The binder, a nanobody, covered a patch of orotate phosphoribosyltransferase from Cyanophyceae formed by parts of two helices, the neighbouring loops and one strand residue. This surface combined acidic side chains, a few aliphatic ones and several glycines, which leave the backbone accessible. All structures and effects on binding were computed by a predictive model, not measured.

Target sequence: MQASGAVFNYYVDLRQIISDPNLFHRVLHSYGALLEGLDFDRIAGIPYGSLPTATGLSLALHKPLIYPRKEVKAHGARRLIEGDFNDGDRVVVVDDILITGGSVLEGISKLESSGLVVEDVVVFIDHGGQRDRRARERLQGAGYRVHAVLDIETITRTLVAAGRLTAEQAAVLA

Starting nanobody, numbered sequentially rather than by an antibody scheme: DVQLQASGGGSVQAGGSLRLSCVASQNISSFINMGWYRQVPGSQRERVALIIGGRTHYAGSVEGRFTISRDNAKNSIYLQMNNLKPEDSAVYYCRAKKDDVYWGQGTQVTVSS

Here is the predicted structure of the unmutated complex.
Amino acid sequence: MQASGAVFNYYVDLRQIISDPNLFHRVLHSYGALLEGLDFDRIAGIPYGSLPTATGLSLALHKPLIYPRKEVKAHGARRLIEGDFNDGDRVVVVDDILITGGSVLEGISKLESSGLVVEDVVVFIDHGGQRDRRARERLQGAGYRVHAVLDIETITRTLVAAGRLTAEQAAVLA
Amino acid sequence: DVQLQASGGGSVQAGGSLRLSCVASQNISSFINMGWYRQVPGSQRERVALIIGGRTHYAGSVEGRFTISRDNAKNSIYLQMNNLKPEDSAVYYCRAKKDDVYWGQGTQVTVSS
């Protein structure tokens, strides 16, 4: 895993990552590795937390950026998506932390109702604790593929093995 | 709650054709996102064909050989599969999405060489 700083600083607020350009660049590289094997036309960031990351990926991969609007205004009732796109464009959805999957599914619904095609969701952290594994299962059961740079179960097991967390602390995080 | 009933699977020799059908328990005219997925044991379901907003999309492995269509009067979607190959063998599931996602129970397609 080339995002070594992110693995050992799991508790760092993702907003803090974007404020450190060297760390942010390494994080973007790790996302890019997941995106490299995917066939898509555009990147969609889930607002608002993922938009800086989605922007960085757009520039790094030379792929157009769009995003589903968080609030839908009354005027122009069918304007659910910011940015330019064509009907049938394939979109990779990018988000920062996958916990319940609700915001991702809501964003996907807006993208699909606008004629866009979504197959893949890429996140930095899959927070799939035992009770919260439903988010990955929920998305996969709905027909979407989920890719994560970091898996919280793997991070916590690694930190426990390295003496950085107790088993009790790891259970709280789950 | 929408129930989807898939049918039309079976065994066929390579180069043959099959037509899968999926009948919904409710009127499907309001569904803008309908499709077919397939799954082999040990793998995740993969998207084969999609109708979204009246446009069709296909996986590269089936483009030119498969055709998805819908008939709102019969509450049905179809997958015409031509020039079948052994690698097309899988359980095929129809899918409909509105607010929630609904899946059919699957129908087995087996293509022998």
């Amino acid at each position: 895993m080339q995002a070594s700083g992110a693995v050992f600083n799991y508790y760092v607020d993702l907003r803090q990552i974007i404020s450190d350009p060297n760390l942010f660049h390494r994080v973007l590289h790790s996302y890019g590795a997941l995106l490299e094997g995917l066939d898509f036309d555009r990147i969609a960031g889930i607002p608002y937390g993922s938009l800086p990351t989605a922007t960085g990926l757009s520039l790094a991969l030379h792929k157009p950026l769009i995003y589903p609007r968080k609030e839908v205004k009354a005027h122009g009732a069918r304007r659910l998506i910011e940015g330019d796109f064509n009907d049938g464009d394939r979109v990779v959805v990018v988000d920062d932390i996958l916990i319940t999957g609700g915001s991702v599914l809501e964003g996907i619904s807006k993208l699909e109702s606008s004629g866009l095609v979504v197959e893949d969701v890429v996140v930095f952290i899959d927070h799939g604790g035992q009770r919260d594994r439903r988010a990955r299962e929920r998305l996969q059961g709905a027909g979407y593929r989920v890719h994560a740079v970091l898996d919280i179960e793997t991070i916590t097991r690694t930190l426990v093995a390295a003496g950085r967390l107790t088993a009790e602390q790891a259970a709280v995080l789950a | 709650d929408v129930q989807l009933q898939a049918s039309g699977g079976g065994s066929v020799q390579a180069g043959g054709s099959l037509r899968l059908s999926c009948v919904a328990s409710q009127n499907i005219s309001s569904f803008i996102n309908m499709g077919w997925y397939r799954q082999v044991p040990g793998s995740q379901r993969e998207r084969v064909a999609l109708i979204i907003g009246g446009r069709t999309h296909y996986a590269g492995s089936v483009e030119g050989r498969f055709t998805i269509s819908r008939d709102n009067a019969k509450n049905s979607i179809y997958l015409q599969m031509n020039n079948l190959k052994p690698e097309d063998s899988a359980v095929y599931y129809c899918r409909a999405k509105k607010d929630d996602v609904y899946w059919g129970q699957g129908t087995q397609v087996t293509v022998s060489s």

In the starting model, the binder's CDR loops placed Asn33 and Lys97 at target Glu112, Arg55 at target Asp87, and Arg95 at target Ala142 and Tyr144. Binder framework residues Tyr37, Arg47 and Trp103 also made contact. Each trial swapped binder residues in the best design so far, called the parent.

In trial 1, Ile32Trp in CDR1 was predicted to weaken binding and was discarded. The isoleucine had only grazed target Glu112 and Ser113, and the tryptophan variant could not be placed reliably. The indole may have been too bulky to sit beside this helix.

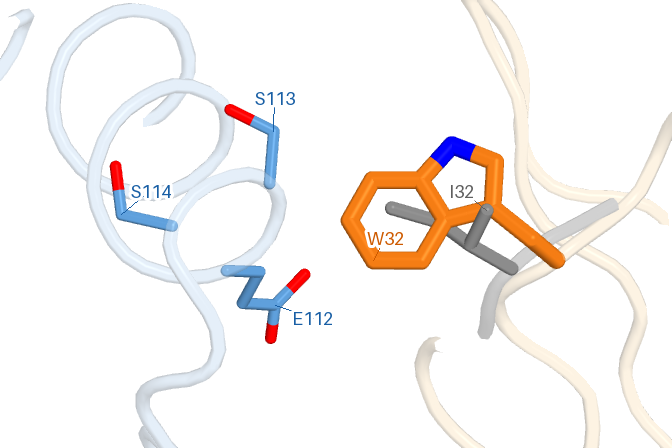
Ile32Trp near target Glu112, Ser113 and Ser114, with the old side chain gray, the new one orange and target residues blue. Here and below, any dashes link polar atoms that lie close in one sampled model; a bond that most other predictions lack is treated as absent in the text.

In trial 2, Arg55Asn in CDR2 was predicted to strengthen binding and was kept. A salt bridge and packing against target Asp87 gave way to a hydrogen bond, and binder Tyr37 gained a hydrogen bond to the backbone of target Gly143. The shorter amide may have let the framework settle closer while still pairing with the acid.

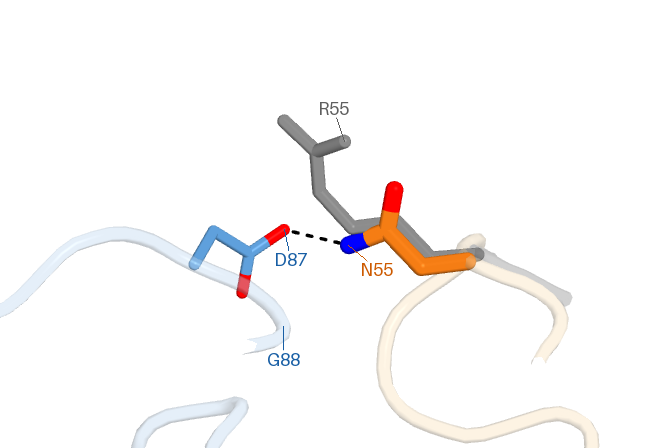
Arg55Asn beside target Asp87 and Gly88.

Trial 3 combined Asn33Arg, His57Leu and Val101Ala, one in each CDR, and predicted affinity fell sharply. In the parent, Asn33 hydrogen-bonded to target Glu112, His57 lay against target Gly88 and Val117, and Val101 met target Ala142. The variant had no dependable binding position, so the loss could not be traced to one swap.

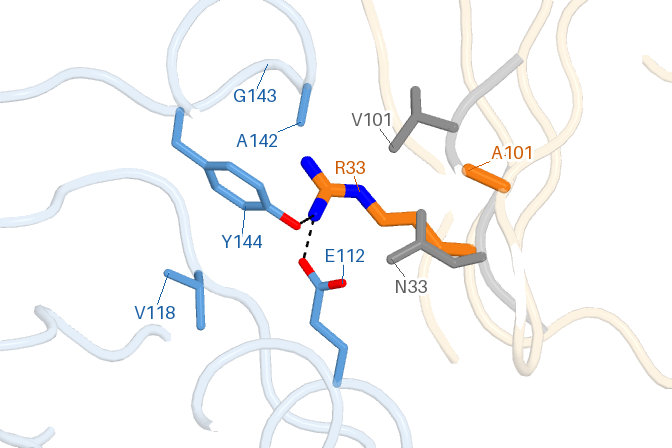
Asn33Arg and Val101Ala with target Glu112, Ala142 and Tyr144.

Trial 4, with Leu50Gly, Asn55Glu and Tyr58Leu in CDR2 and Arg95Tyr in CDR3, scored far below the parent. Its placement was uncertain. The swaps removed side chains that had covered target Val117 (Leu50) or hydrogen-bonded to target Asp87 (Asn55) and to target Tyr144 and the Ala142 backbone (Arg95). Tyr58 had made no lasting contact.

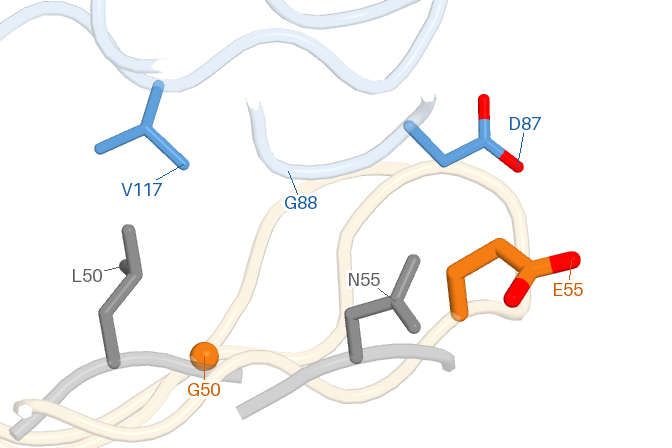
Asn55Glu and Leu50Gly with target Asp87, Gly88 and Val117.

In trial 5, Ser29Thr, Thr56Leu and Lys97Met together raised predicted affinity and were carried forward. Binder positions 29 and 56 had no stable target contact before or after. In CDR3, Lys97 had hydrogen-bonded to target Ser109 and formed a salt bridge with target Glu112, whereas methionine only brushed both. Binder Ile32 gained packing against target Glu112, and binder Asn55 against target Gly88. However, the binder lost Asn33's hydrogen bond and Arg47's salt bridge to target Glu119, so the contacts did not readily explain the gain.

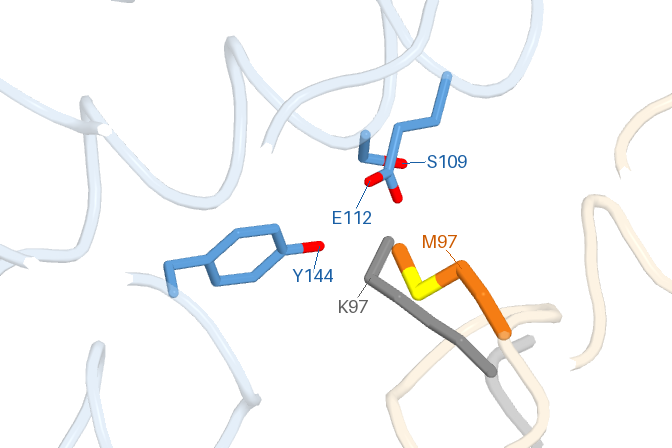
Lys97Met with target Ser109, Glu112 and Tyr144.

In trial 6, Asn55Glu was predicted to weaken binding greatly. The side chain's packing shifted from target Gly88 to Asp87. Binder Asn33 regained its hydrogen bond, but binder Tyr37 and His57 lost theirs to the target backbone at Gly143 and Gly88. Repulsion between the two carboxylates plausibly displaced the binder.

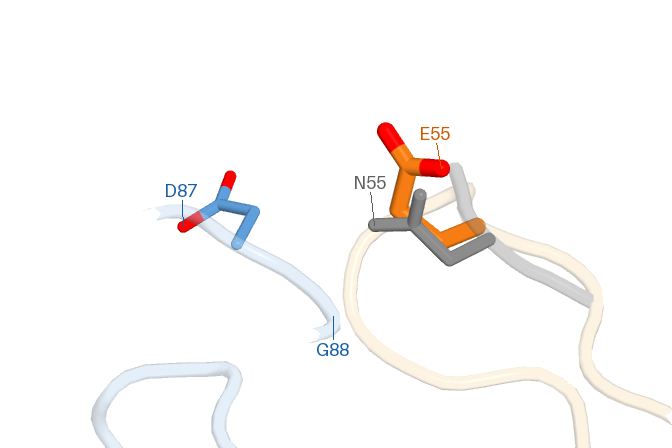
Asn55Glu beside target Asp87 and Gly88.

Trial 7 introduced Ile32Pro, Gly54Asn, Arg95Pro and Met97Leu, and predicted affinity was much lower. No reliable complex emerged. Ile32 had rested against target Glu112 and Ser113, while Gly54 and Met97 had made little or no contact. Proline could not supply the hydrogen bonds of Arg95, and at either site it may have distorted the backbone.

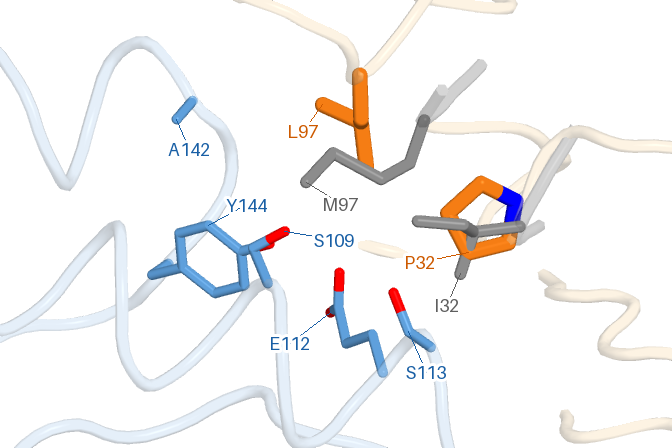
Met97Leu and Ile32Pro laid onto the parent's pose, near target Ser109, Glu112, Ser113 and Tyr144.

In trial 8, Ile32Val, Ile52Met, Gly54Val and Arg95Val were jointly predicted to be very harmful. The model could not settle on a placement. The swaps shortened the side chain facing target Glu112 and Ser113, replaced the CDR2 isoleucine lying on target Gly115, and again removed Arg95's hydrogen-bond donors. Any of these could have contributed.

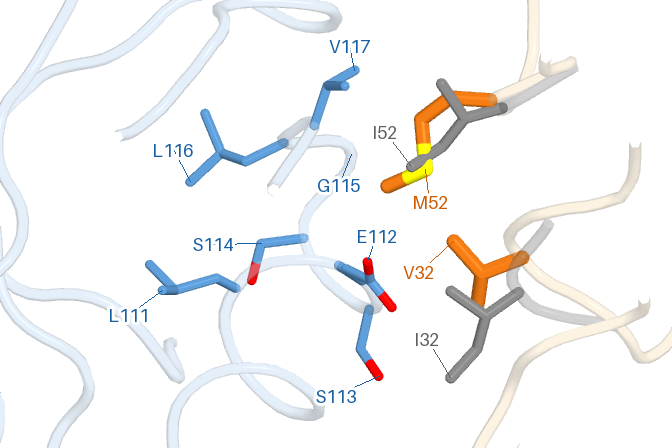
Ile52Met and Ile32Val laid onto the parent's pose, along target Leu111 to Val117.

In trial 9, Ile32Leu scored far below the parent. Packing against target Glu112 and Ser113 gave way to an unresolved binding position. Because the two side chains are isomers, the result suggested that shape mattered here as well as size, perhaps through isoleucine's branch next to the backbone.

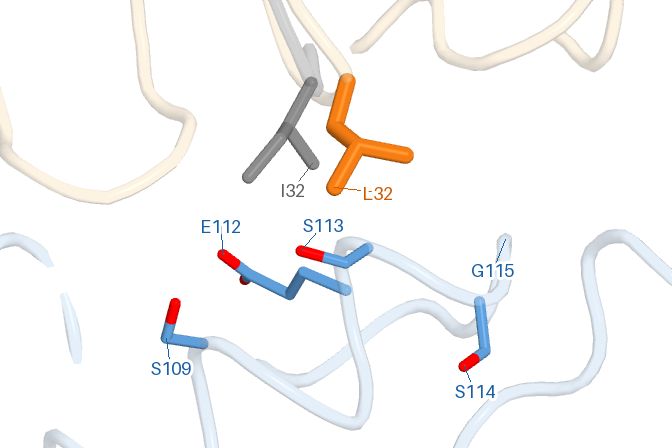
Ile32Leu laid onto the parent's pose, near target Ser109, Glu112 and Ser113.

Trial 10 combined Ile32Val, Ile52Tyr, Asn55Asp and Val101Leu, and predicted affinity fell steeply. All four parent residues had packed against the target, and the variant could not be positioned with confidence. An acid near target Asp87 and another change to binder Ile32 echoed earlier single swaps, though neither was isolated here.

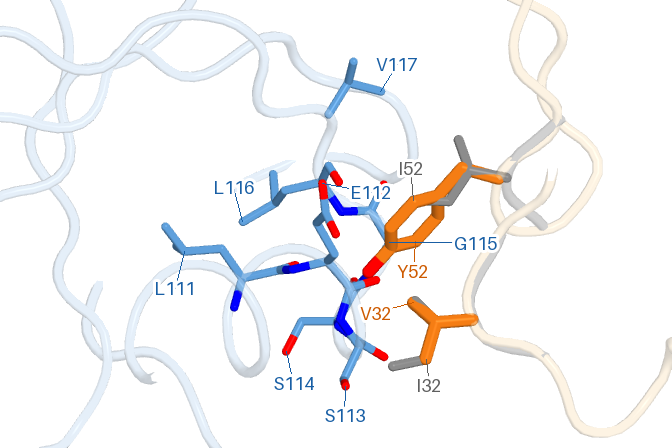
Ile52Tyr and Ile32Val laid onto the parent's pose, along target Leu111 to Val117.

In trial 11, Ile52Leu, Asn55Arg and Leu56Thr scored about level with the parent, which was retained. Leucine preserved the contact with target Gly115, arginine leaned on target Asp87 instead of Gly88, and binder position 56 still had no steady partner. The swaps may each have been neutral, or their effects may have cancelled.

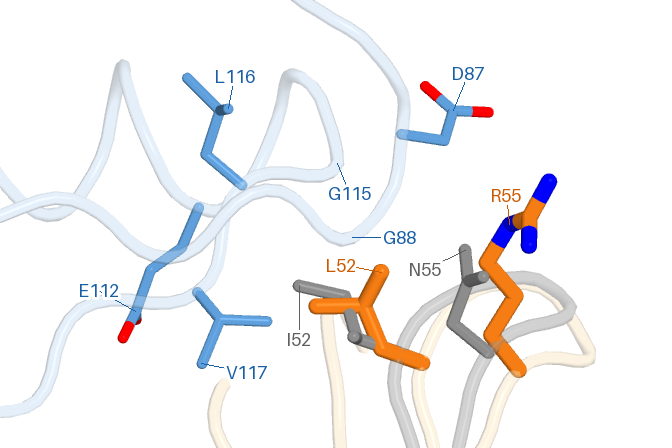
Ile52Leu and Asn55Arg with target Asp87, Gly88, Gly115 and Val117.

Trial 12, comprising Asn33Lys, Gly54Asn, Asn55Tyr and Arg95Ile, was predicted to weaken binding severely. It gave no trustworthy arrangement to inspect. Asn33 had only skimmed target Glu112, and Gly54 had no regular contact. Losing Arg95's hydrogen bonds or crowding target Gly88 with an aromatic ring were possible causes.

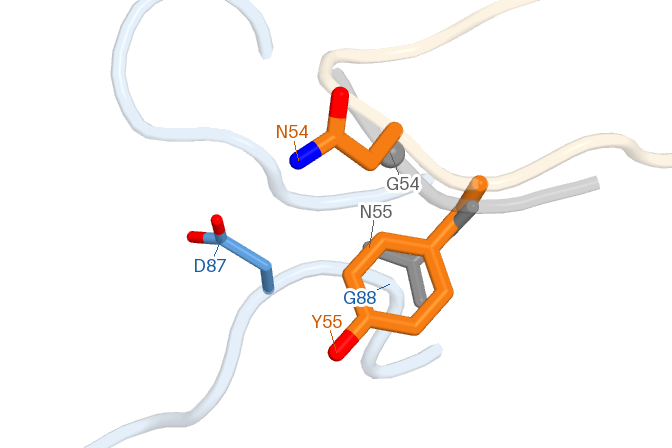
Asn55Tyr and Gly54Asn beside target Asp87 and Gly88.

In trial 13, Asn55Leu gave a much lower predicted affinity. Like glutamate, leucine lay against target Asp87 instead of Gly88, and binder Tyr37 lost its backbone hydrogen bond, although binder Arg47 recovered its salt bridge. Since leucine is uncharged, repulsion could not explain both results. More likely, the position favored a hydrogen-bond donor next to the acid, which asparagine and arginine both offered.

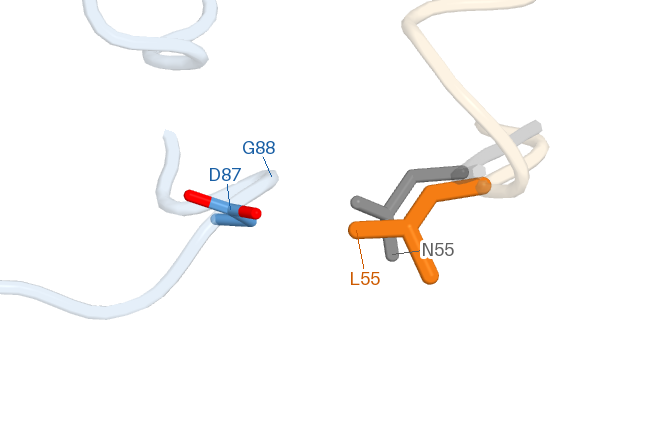
Asn55Leu beside target Asp87 and Gly88.

Trial 14 combined Asn33Ser, Leu50Ile, Ile52Leu and Met97Lys, and predicted affinity rose, making this the new parent. Where Ile52 had met target Gly115, Leu52 also covered target Glu112, Leu116 and Val117. The restored Lys97 formed a salt bridge with target Glu112 and hydrogen bonds with target Ser109 and Tyr144. Binder positions 33 and 50 lost their contacts, binder His57 shifted its packing from target Gly88 to Arg90, and binder Ile32 left target Ser113. Broader packing and the lysine's polar bonds probably outweighed the losses, but no swap could be credited alone.

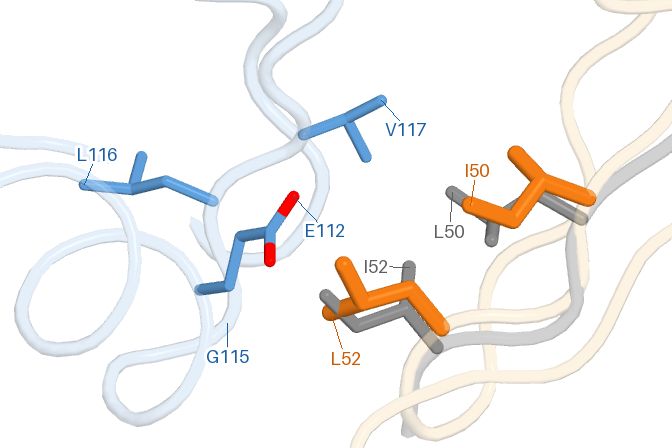
Ile52Leu and Leu50Ile with target Glu112, Gly115, Leu116 and Val117.

In trial 15, Ile32Lys, Leu52His, His57Val and Val101Ile scored far below the parent. The variant's position on the target was unclear. Polar side chains replaced two aliphatic ones that had packed against the target, and valine could not reproduce His57's hydrogen bond to the backbone of target Gly88. Several contacts were therefore probably disrupted at once.

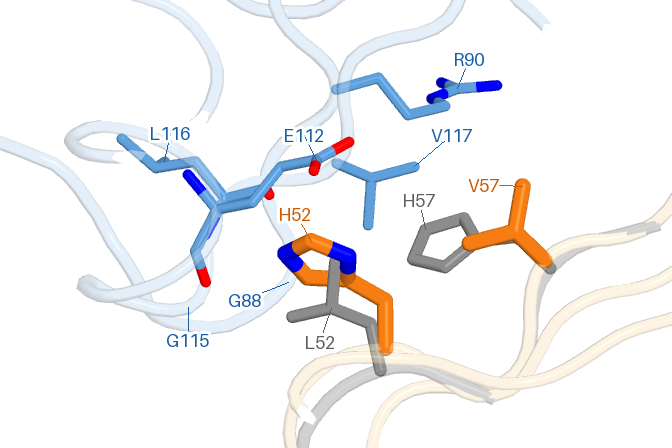
Leu52His and His57Val laid onto the parent's pose, near target Gly88, Arg90, Glu112 and Val117.

Trial 16 introduced Thr29Leu, Ser33Asn, Ile50Leu and Asp99Ser, and predicted affinity fell markedly. Leu50 again lay against target Val117 and Asn33 grazed target Glu112, while binder positions 29 and 99 remained without stable contacts. Binder Leu52 lost its packing against target Glu112, as did binder Asn55 against target Asp87, and binder His57 moved from target Arg90 back to Gly88. These modest shifts did not clearly explain so large a fall.

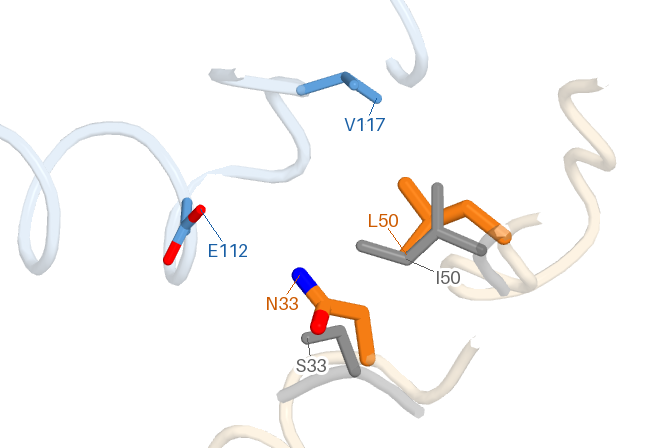
Ile50Leu and Ser33Asn with target Glu112 and Val117.

The best design was that of trial 14, which had a confidently modelled interface and a far higher predicted affinity than the start. It carried Ser29Thr, Asn33Ser, Leu50Ile, Ile52Leu, Arg55Asn and Thr56Leu, with position 97 back at lysine.

Final sequence: DVQLQASGGGSVQAGGSLRLSCVASQNITSFISMGWYRQVPGSQRERVAIILGGNLHYAGSVEGRFTISRDNAKNSIYLQMNNLKPEDSAVYYCRAKKDDVYWGQGTQVTVSS

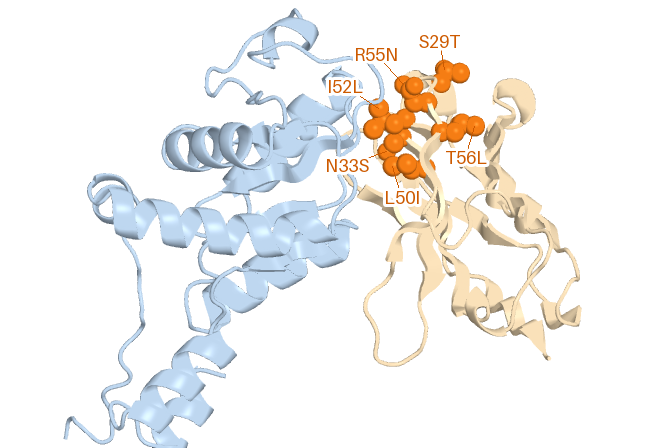
The final complex, with the target pale blue, the binder pale orange and side chains that differ from the start as orange spheres.

Overall, the predictions favored a binder that donated hydrogen bonds to this target's exposed backbone and acids. Binder Tyr37, Arg47, His57, Arg95 and Trp103 bonded to the target backbone at Gly143, Val118, Gly88, Ala142 and Gly141, respectively, although none was tested singly. Binder position 55 was best served by a short amide beside target Asp87. Lysine at position 97 complemented target Glu112, though methionine was tolerated in one combination. Aliphatic packing came from binder Ile32 on target Glu112, binder Leu52 across target Glu112 and Gly115 to Val117, and binder Val101 on target Ala142.

The clearest changes to avoid, according to the predictions, were tryptophan or leucine at binder position 32 and glutamate or leucine at position 55. Every variant that replaced binder Gly54, His57 or Arg95 also scored far below its parent, but always alongside other swaps, so the case for keeping those residues was less direct.